# A minibinder for bacterial ribosomal protein uS17

Our target was uS17, an RNA-binding protein of the bacterial small ribosomal subunit. The binding site ran across several of its strands and the neighboring loops.

The target sequence: MKKRLEGTVVSDRMDKTRVVLVTRSRIHPMYHKELKKSERYKVDDPRNESRTGDRILIEECRPLSREKHWRLLKVIKSNVDYDGTVEDNLGGGG

The starting design, a helical minibinder of 85 residues: SKRFWELLDAMLDFIKEFPDEDALRFAIKVSRTEDIDELERYMRDLKRKMRRKKLSKRLRRLFRNVVRAFNEYIEELREEEAANQ

Here is the predicted structure of the unmutated complex.
């Protein structure tokens, strides 16, 4: 069973490769408050379909290199504009 | 650029400990441009926003690493501009 994660592209500077930040929330069992945990991943995007700011779905795959064990499955939300007042989840902002 | 990746690493290390929308926006904006004036404006805005958040001592140390990596990246970009003239 291959794992799937949802994250935000933070860099598209490498050809066919994306740096993706995945943030998860957990409830701390002792304090009962939200804990956020972020991890970075290098993600294979062989058709260069995703851009910095996009929300994407990634899937665990066979190692494509020492650092790439994940691939782009699909772009969930594209063209997230962080230069304006627009919240994340607006496909028209770009 | 080696300095860009060091900056990105420092920024993601900070965001790992302080998941913050302004910090994530900064990471995205910095990744989208190599214009030095824009980058310096983004850093000034980030510093202002982080000061208002009253970061812990540990988070302030991580943020200083971001600023150091940013300054090194800017220096690299300035050297590249000079070499291309």
């Amino acid at each position: 069973m291959k794992k799937r994660l949802e994250g935000t592209v933070v860099s598209d500077r490498m050809d066919k490769t994306r740096v993706v930040l995945v943030t998860r929330s957990r409830i701390h069992p002792m304090y009962h408050k939200e804990l956020k945990k972020s991890e970075r991943y290098k993600v294979d995007d062989p058709r260069n379909e995703s851009r910095t700011g996009d929300r994407i779905l990634i899937e665990e795959c066979r190692p494509l290199s020492r650092e790439k064990h994940w691939r782009l499955l699909k772009v969930i939300k594209s063209n997230v504009d962080y230069d304006g007042t627009v919240e994340d989840n607006l496909g028209g902002g770009g | 650029s080696k300095r860009f990746w060091e900056l990105l690493d420092a920024m993601l290390d900070f965001i790992k400990e302080f998941p913050d929308e302004d910090a994530l926006r900064f990471a995205i904006k910095v990744s989208r441009t190599e214009d030095i004036d824009e980058l310096e404006r983004y850093m000034r805005d980030l510093k202002r926003k982080m000061r208002r958040k009253k970061l812990s001592k540990r988070l302030r140390r991580l943020f200083r690493n971001v600023v150091r990596a940013f300054n090194e990246y800017i220096e690299e970009l300035r050297e590249e501009e000079a070499a291309n003239q």

At the outset, the binder's first helix lay across target Val10, Arg13, Val19 and Arg40, while its second reached target Thr52 and Gly53. All structures and outcomes here were computed, so they describe predicted interface quality and were never tested by experiment. Each design was made from, and compared with, the best one so far, which I'll call the parent sequence.

## The second helix and the loop beyond it

The first design changed Thr33 to Ser, Glu40 to Leu and Arg60 to Lys. Binder Thr33 only grazed target Arg13, and the other two had no lasting contact with the target.

Predicted affinity rose, and this became the parent sequence. The new side chains added no contacts, but binder Ile15 settled against target Leu21, and binder Lys29 against target Tyr82. No single replacement could be credited.

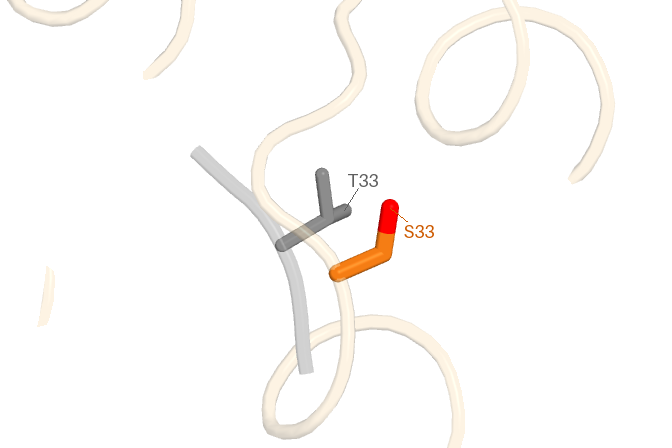
Thr33 to Ser, with no target residue near enough to draw; close-ups show old side chains in gray, new ones in orange and target residues in blue. Each close-up shows one of several predicted models, with close polar atoms joined by dashes; the description keeps to bonds found in a majority of the models.

Next came Phe4 to Leu, Ala27 to Leu and Lys29 to Arg. Phe4 had rested on target Arg13, Ala27 had brushed target Val10, and Lys29 had lain against target Tyr82 and hydrogen-bonded to its backbone.

This design ranked far worse and could not be placed reliably on the target. Any of the three replacements might have contributed.

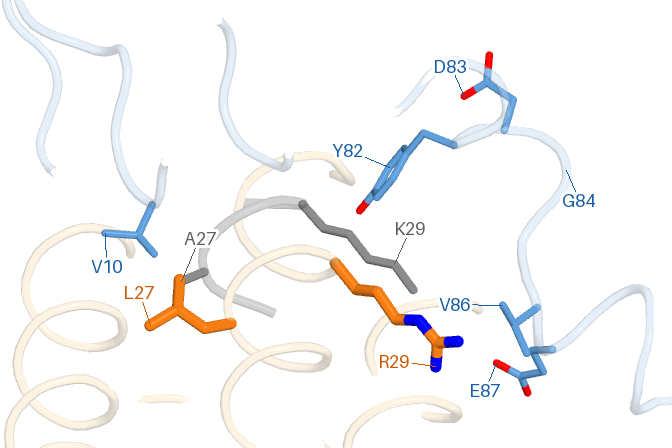
Lys29 to Arg and Ala27 to Leu, near target Val10, Tyr82 and Asp83.

In the binder's loop, Glu34 to Gln neutralized a side chain that had formed a salt bridge with target Arg13. The replacement was predicted to impair binding. Glutamine, though nearly the same size, only skimmed the arginine, suggesting that the negative charge had held the pair together.

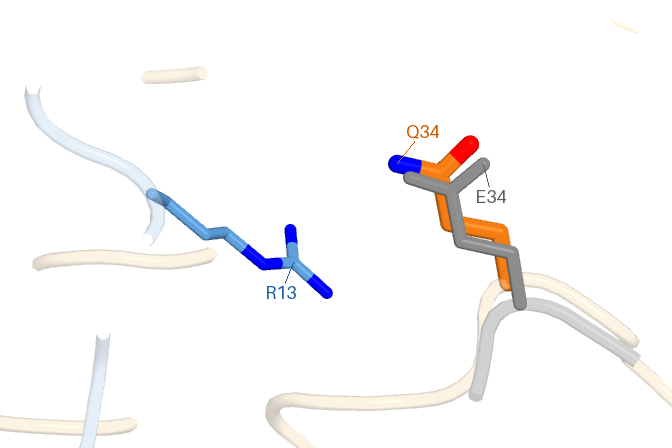
Glu34 to Gln, beside target Arg13.

## The hydrophobic face of the first helix

The following design combined Leu12 to Trp, Ile15 to Phe and Arg25 to Gly. Leu12 had sat against target Val10 and Arg40, Ile15 against target Leu21, and Arg25 against target Tyr82.

Predicted affinity fell sharply, with no dependable model of the complex. The large rings may have crowded the interface, or glycine may have loosened the second helix.

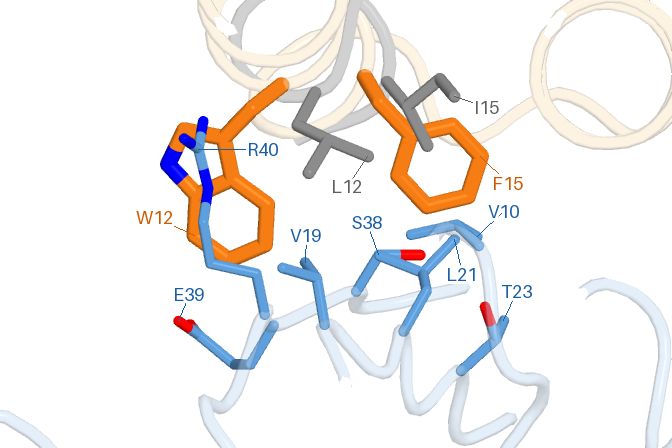
Leu12 to Trp and Ile15 to Phe, overlaid on the parent's pose near target Val10, Leu21 and Arg40.

Leu12 to Val, on its own, shortened the side chain touching target Val10 and Arg40. It was expected to reduce affinity greatly, and the binder's placement became uncertain. Valine reaches less far than leucine and suits a helix less well, and either property could have mattered.

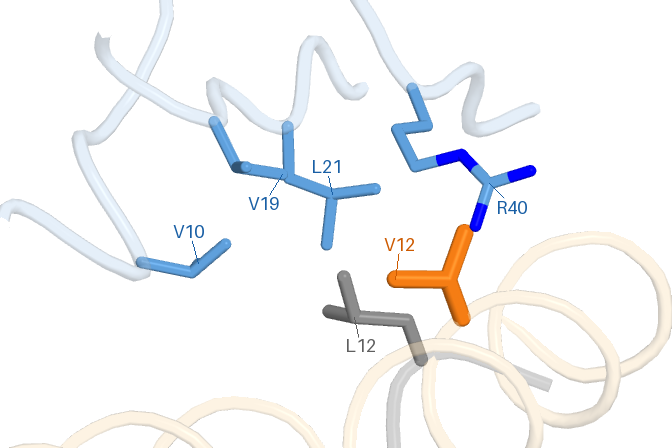
Leu12 to Val, among target Val10, Val19, Leu21 and Arg40.

Phe4 to Leu then came alone, exchanging the ring against target Arg13 for a branched side chain. It ranked far worse, yielding no convincing complex. A flat aromatic face can support an arginine in a way leucine probably could not, and this replacement could have sufficed to sink the earlier triple that contained it.

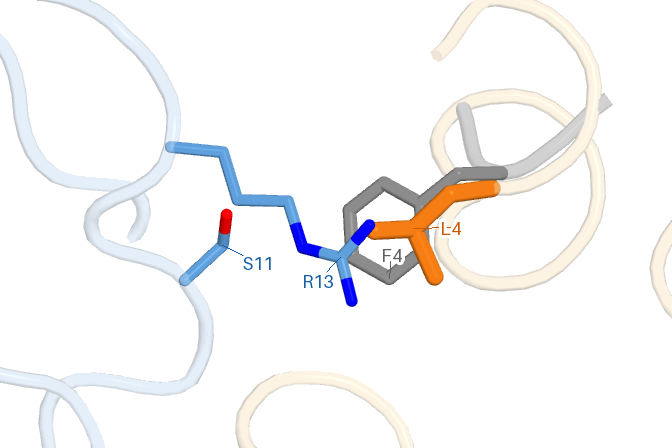
Phe4 to Leu, overlaid on the parent's pose beside target Ser11 and Arg13.

## Polar contacts with target Arg13, Arg40 and Thr52

Another design brought together Arg25 to Lys, Ala27 to Arg and Ser31 to Trp. Arg25 had leaned on target Tyr82, and Ala27 had lightly touched target Val10. Ser31 had hydrogen-bonded to the backbone of that valine and, through its own backbone, to target Arg13.

Predicted affinity dropped steeply, and no trustworthy arrangement emerged. Tryptophan may have been too large for the serine's place, although its effect was not isolated.

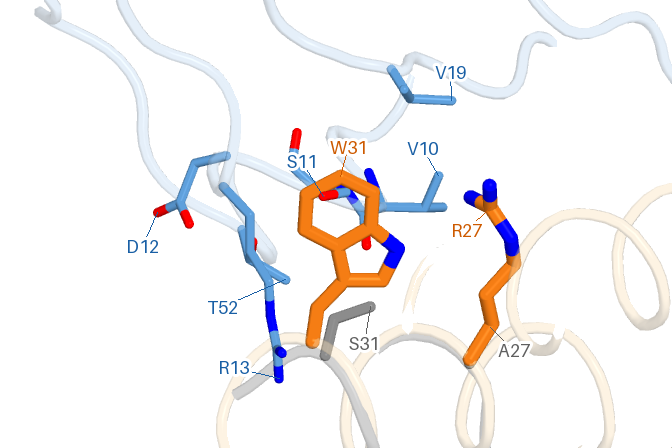
Ser31 to Trp and Ala27 to Arg, overlaid on the parent's pose near target Val10, Arg13 and Thr52.

Arg32 to His altered a binder residue that had hydrogen-bonded to target Asn79 and the backbones of target Thr52 and Val80. This was predicted to impair binding severely, and the complex was left poorly defined. Histidine, shorter and usually neutral, probably could not span the same partners.

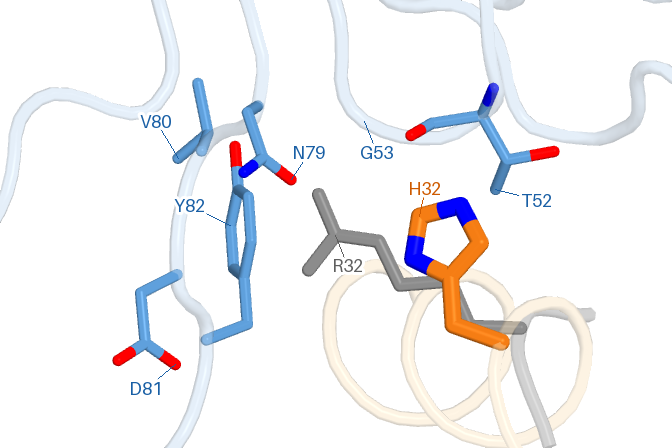
Arg32 to His, overlaid on the parent's pose near target Thr52, Asn79 and Val80.

Then came Asp9 to Glu, Glu21 to Val and Tyr73 to Glu. Asp9 had made a salt bridge with target Arg40, Tyr73 had hydrogen-bonded to target Arg13, and Glu21 had no regular partner.

The design ranked far worse, without a credible docked structure. Disturbing either arginine's contacts was a plausible cause, but the replacements could not be separated.

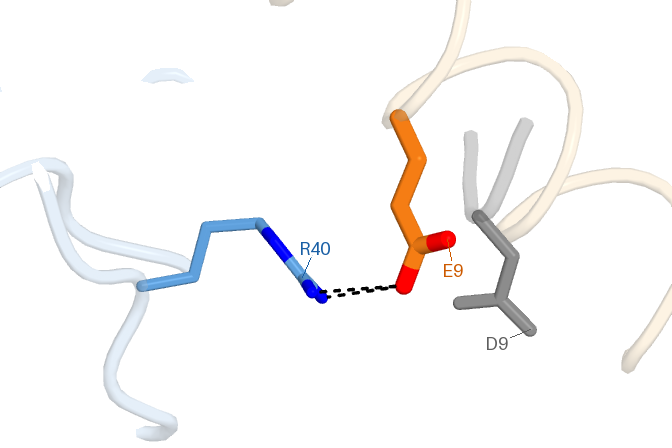
Asp9 to Glu, beside target Arg40.

Ser31 to Asp put a charge where the serine had bonded to target Arg13 and the backbone of target Val10. It was expected to enhance affinity and was carried into the parent sequence.

Asp31 formed a salt bridge with target Arg13 and hydrogen bonds to target Ser11, Thr52 and the backbone of Asp12, while the backbone of binder Ser33 also engaged the arginine. This network apparently outweighed the nearby negative charge of target Asp12 and the lost packing of binder Trp5 on target Ser11 and binder Ile15 on target Leu21.

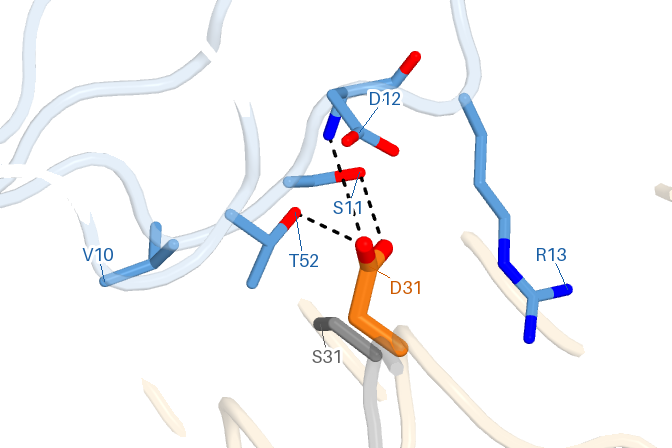
Ser31 to Asp, among target Ser11, Asp12, Arg13 and Thr52.

## Packing along the target's strands

On that new parent came Leu24 to Arg, Arg25 to Tyr and Ile28 to Met. Leu24 had grazed target Val10 and Leu21, Arg25 had touched target Tyr82 and bonded to its backbone, and Ile28 had covered target Thr52, Gly53 and Tyr82.

Predicted affinity fell a long way. With no reliable complex to inspect, the contacts could not show which replacement was responsible.

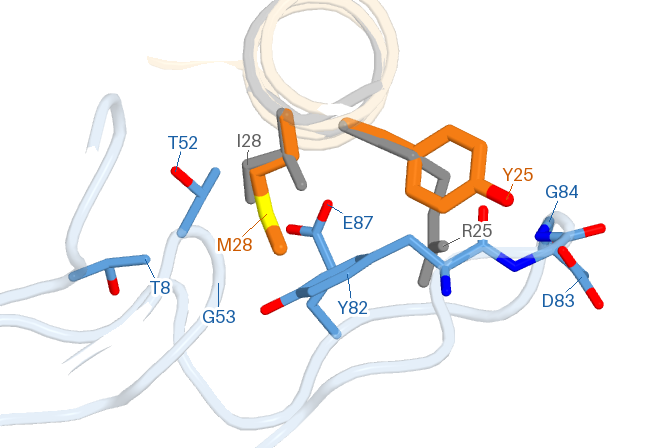
Ile28 to Met and Arg25 to Tyr, overlaid on the parent's pose near target Thr52, Gly53 and Tyr82.

Leu12 to Tyr introduced a ring at the contact with target Val10 and Arg40. It ranked far worse, and the binder found no well-defined position. Since smaller valine and the design containing tryptophan had also fared badly, this spot seemed to need leucine's particular size and shape.

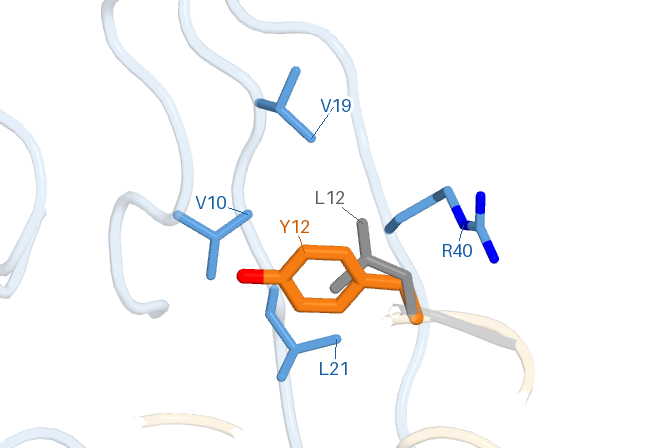
Leu12 to Tyr, overlaid on the parent's pose among target Val10, Val19, Leu21 and Arg40.

## Both ends of the second helix

Ser33 to Ile changed the loop residue whose backbone had bonded to target Arg13. This was expected to reduce affinity. Ile33 kept no stable contact, binder Asp31 stopped packing against the arginine, and binder Arg32 lost its bond to the backbone of target Thr52. The bulkier, branched side chain may have shifted the loop.

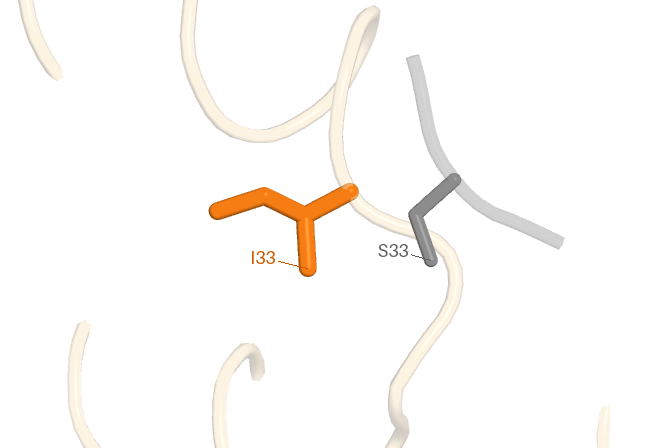
Ser33 to Ile, with no target residue close enough to show.

Asp31 to Asn kept the shape but removed the charge of the residue linking target Ser11, Asp12, Arg13 and Thr52. The design ranked worse. Asparagine still made hydrogen bonds there, but the salt bridge disappeared, as did binder Ser33's bond to the arginine and binder Arg25's packing on target Tyr82. The charge itself therefore seemed valuable.

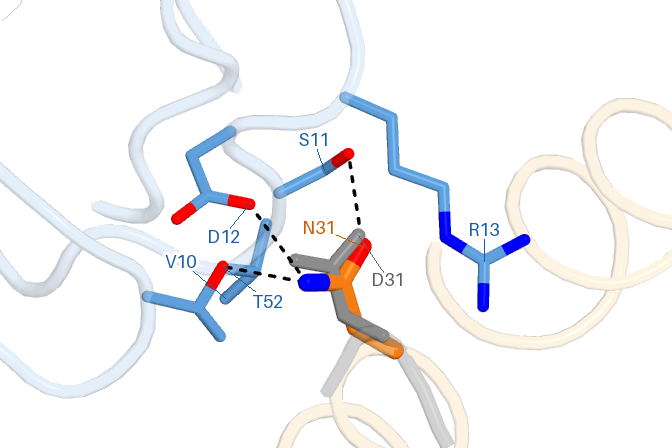
Asp31 to Asn, among target Ser11, Asp12, Arg13 and Thr52.

At the helix's other end, Glu21 to Ile replaced a residue in glancing contact with target Val86 and Glu87. Predicted affinity fell. Isoleucine merely brushed target Leu90, and such faint contacts did not explain the result.

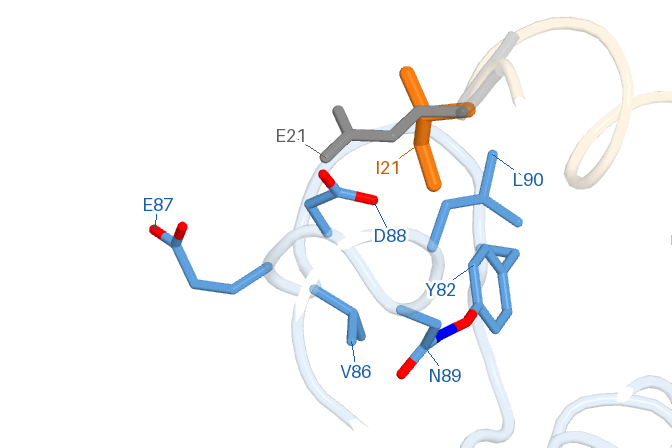
Glu21 to Ile, near target Val86, Glu87 and Leu90.

## The first and fourth helices beside the target's arginines

Phe4 to Leu returned, again removing the ring from target Arg13, now with binder Asp31 present. It was predicted to impair binding greatly, and no secure placement was found. The added salt bridge evidently could not substitute for the aromatic contact.

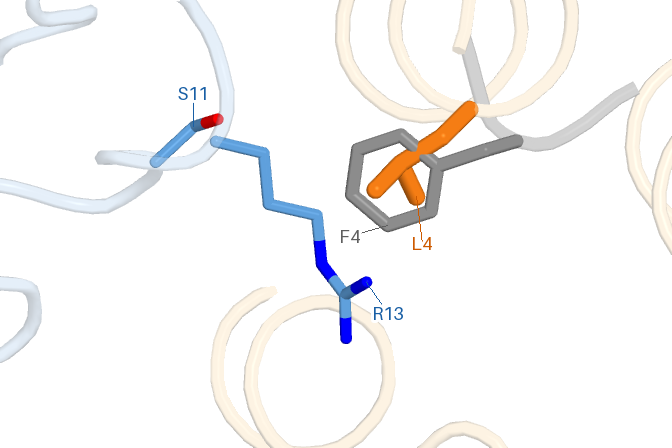
Phe4 to Leu, beside target Ser11 and Arg13.

Lys16 to Glu reversed the charge of a first-helix residue that had only just reached target Ser38. The design ranked better and became the parent sequence.

Glu16 lay along target Ser38 and Glu39, bonded to the backbone of target Arg40 and formed a salt bridge with its side chain. Binder Asp31's packing and Ser33's backbone bond at target Arg13 were lost, but placing an acid beside target Arg40 probably more than compensated.

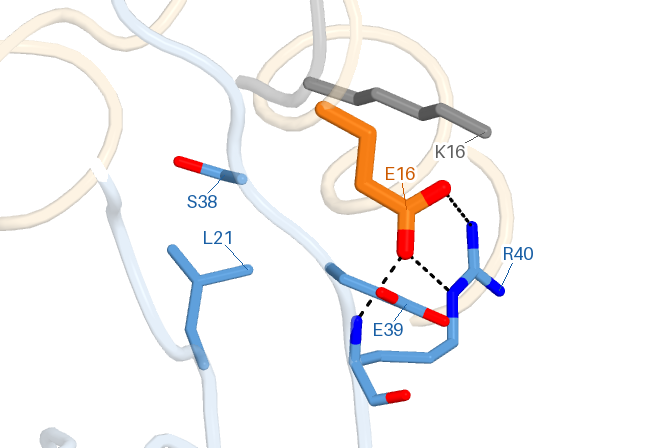
Lys16 to Glu, near target Leu21, Ser38, Glu39 and Arg40.

Tyr73 to Gly removed the fourth-helix side chain that had hydrogen-bonded to target Arg13. Predicted affinity fell. That bond vanished, along with the arginine's links to binder Val30 and Glu34 and binder Asp31's bond to the backbone of target Asp12. Tyrosine may have positioned the arginine for its other partners, though glycine could also have weakened the helix.

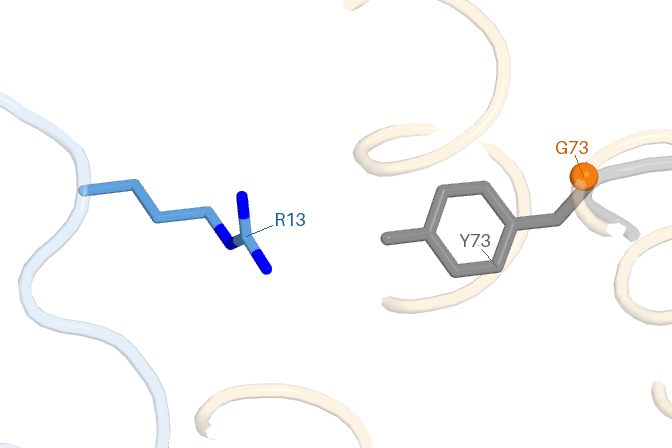
Tyr73 to Gly, beside target Arg13.

## The whole interface

The best design was the one that introduced Lys16 to Glu, on top of Thr33 to Ser, Glu40 to Leu, Arg60 to Lys and Ser31 to Asp. It ranked far better than the start, and its interface was predicted with confidence.

Its sequence: SKRFWELLDAMLDFIEEFPDEDALRFAIKVDRSEDIDELLRYMRDLKRKMRRKKLSKRLKRLFRNVVRAFNEYIEELREEEAANQ

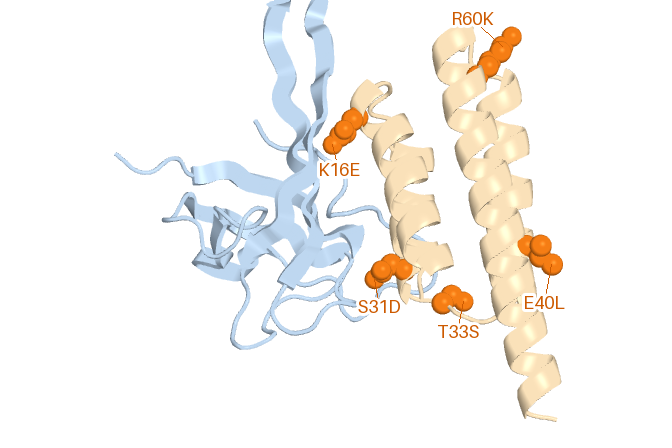
The final complex, with the target in pale blue, the binder in pale orange and side chains that differ from the start as orange spheres.

So what did this target want? The predictions favored a binder that surrounded its Arg13 and Arg40 with complementary side chains. For target Arg13, that meant an aromatic ring at binder position 4, acids at 31 and 34, and a hydrogen-bonding tyrosine at 73. For target Arg40, it meant glutamate at binder position 16, alongside Asp9 and Asp13, with leucine at 12 also fitting against target Val10. Near target Thr52, the predictions preferred a long arginine to histidine at binder position 32. Binder Trp5 and Ile28 supplied further packing, although neither was changed alone.

The predictions argued against neutralizing binder positions 31 or 34, resizing Leu12, giving up the rings at 4 or 73, and placing isoleucine at 21 or 33. Both single replacements that raised predicted affinity put an acid where it could pair with a target arginine and also hydrogen-bond to the target's backbone.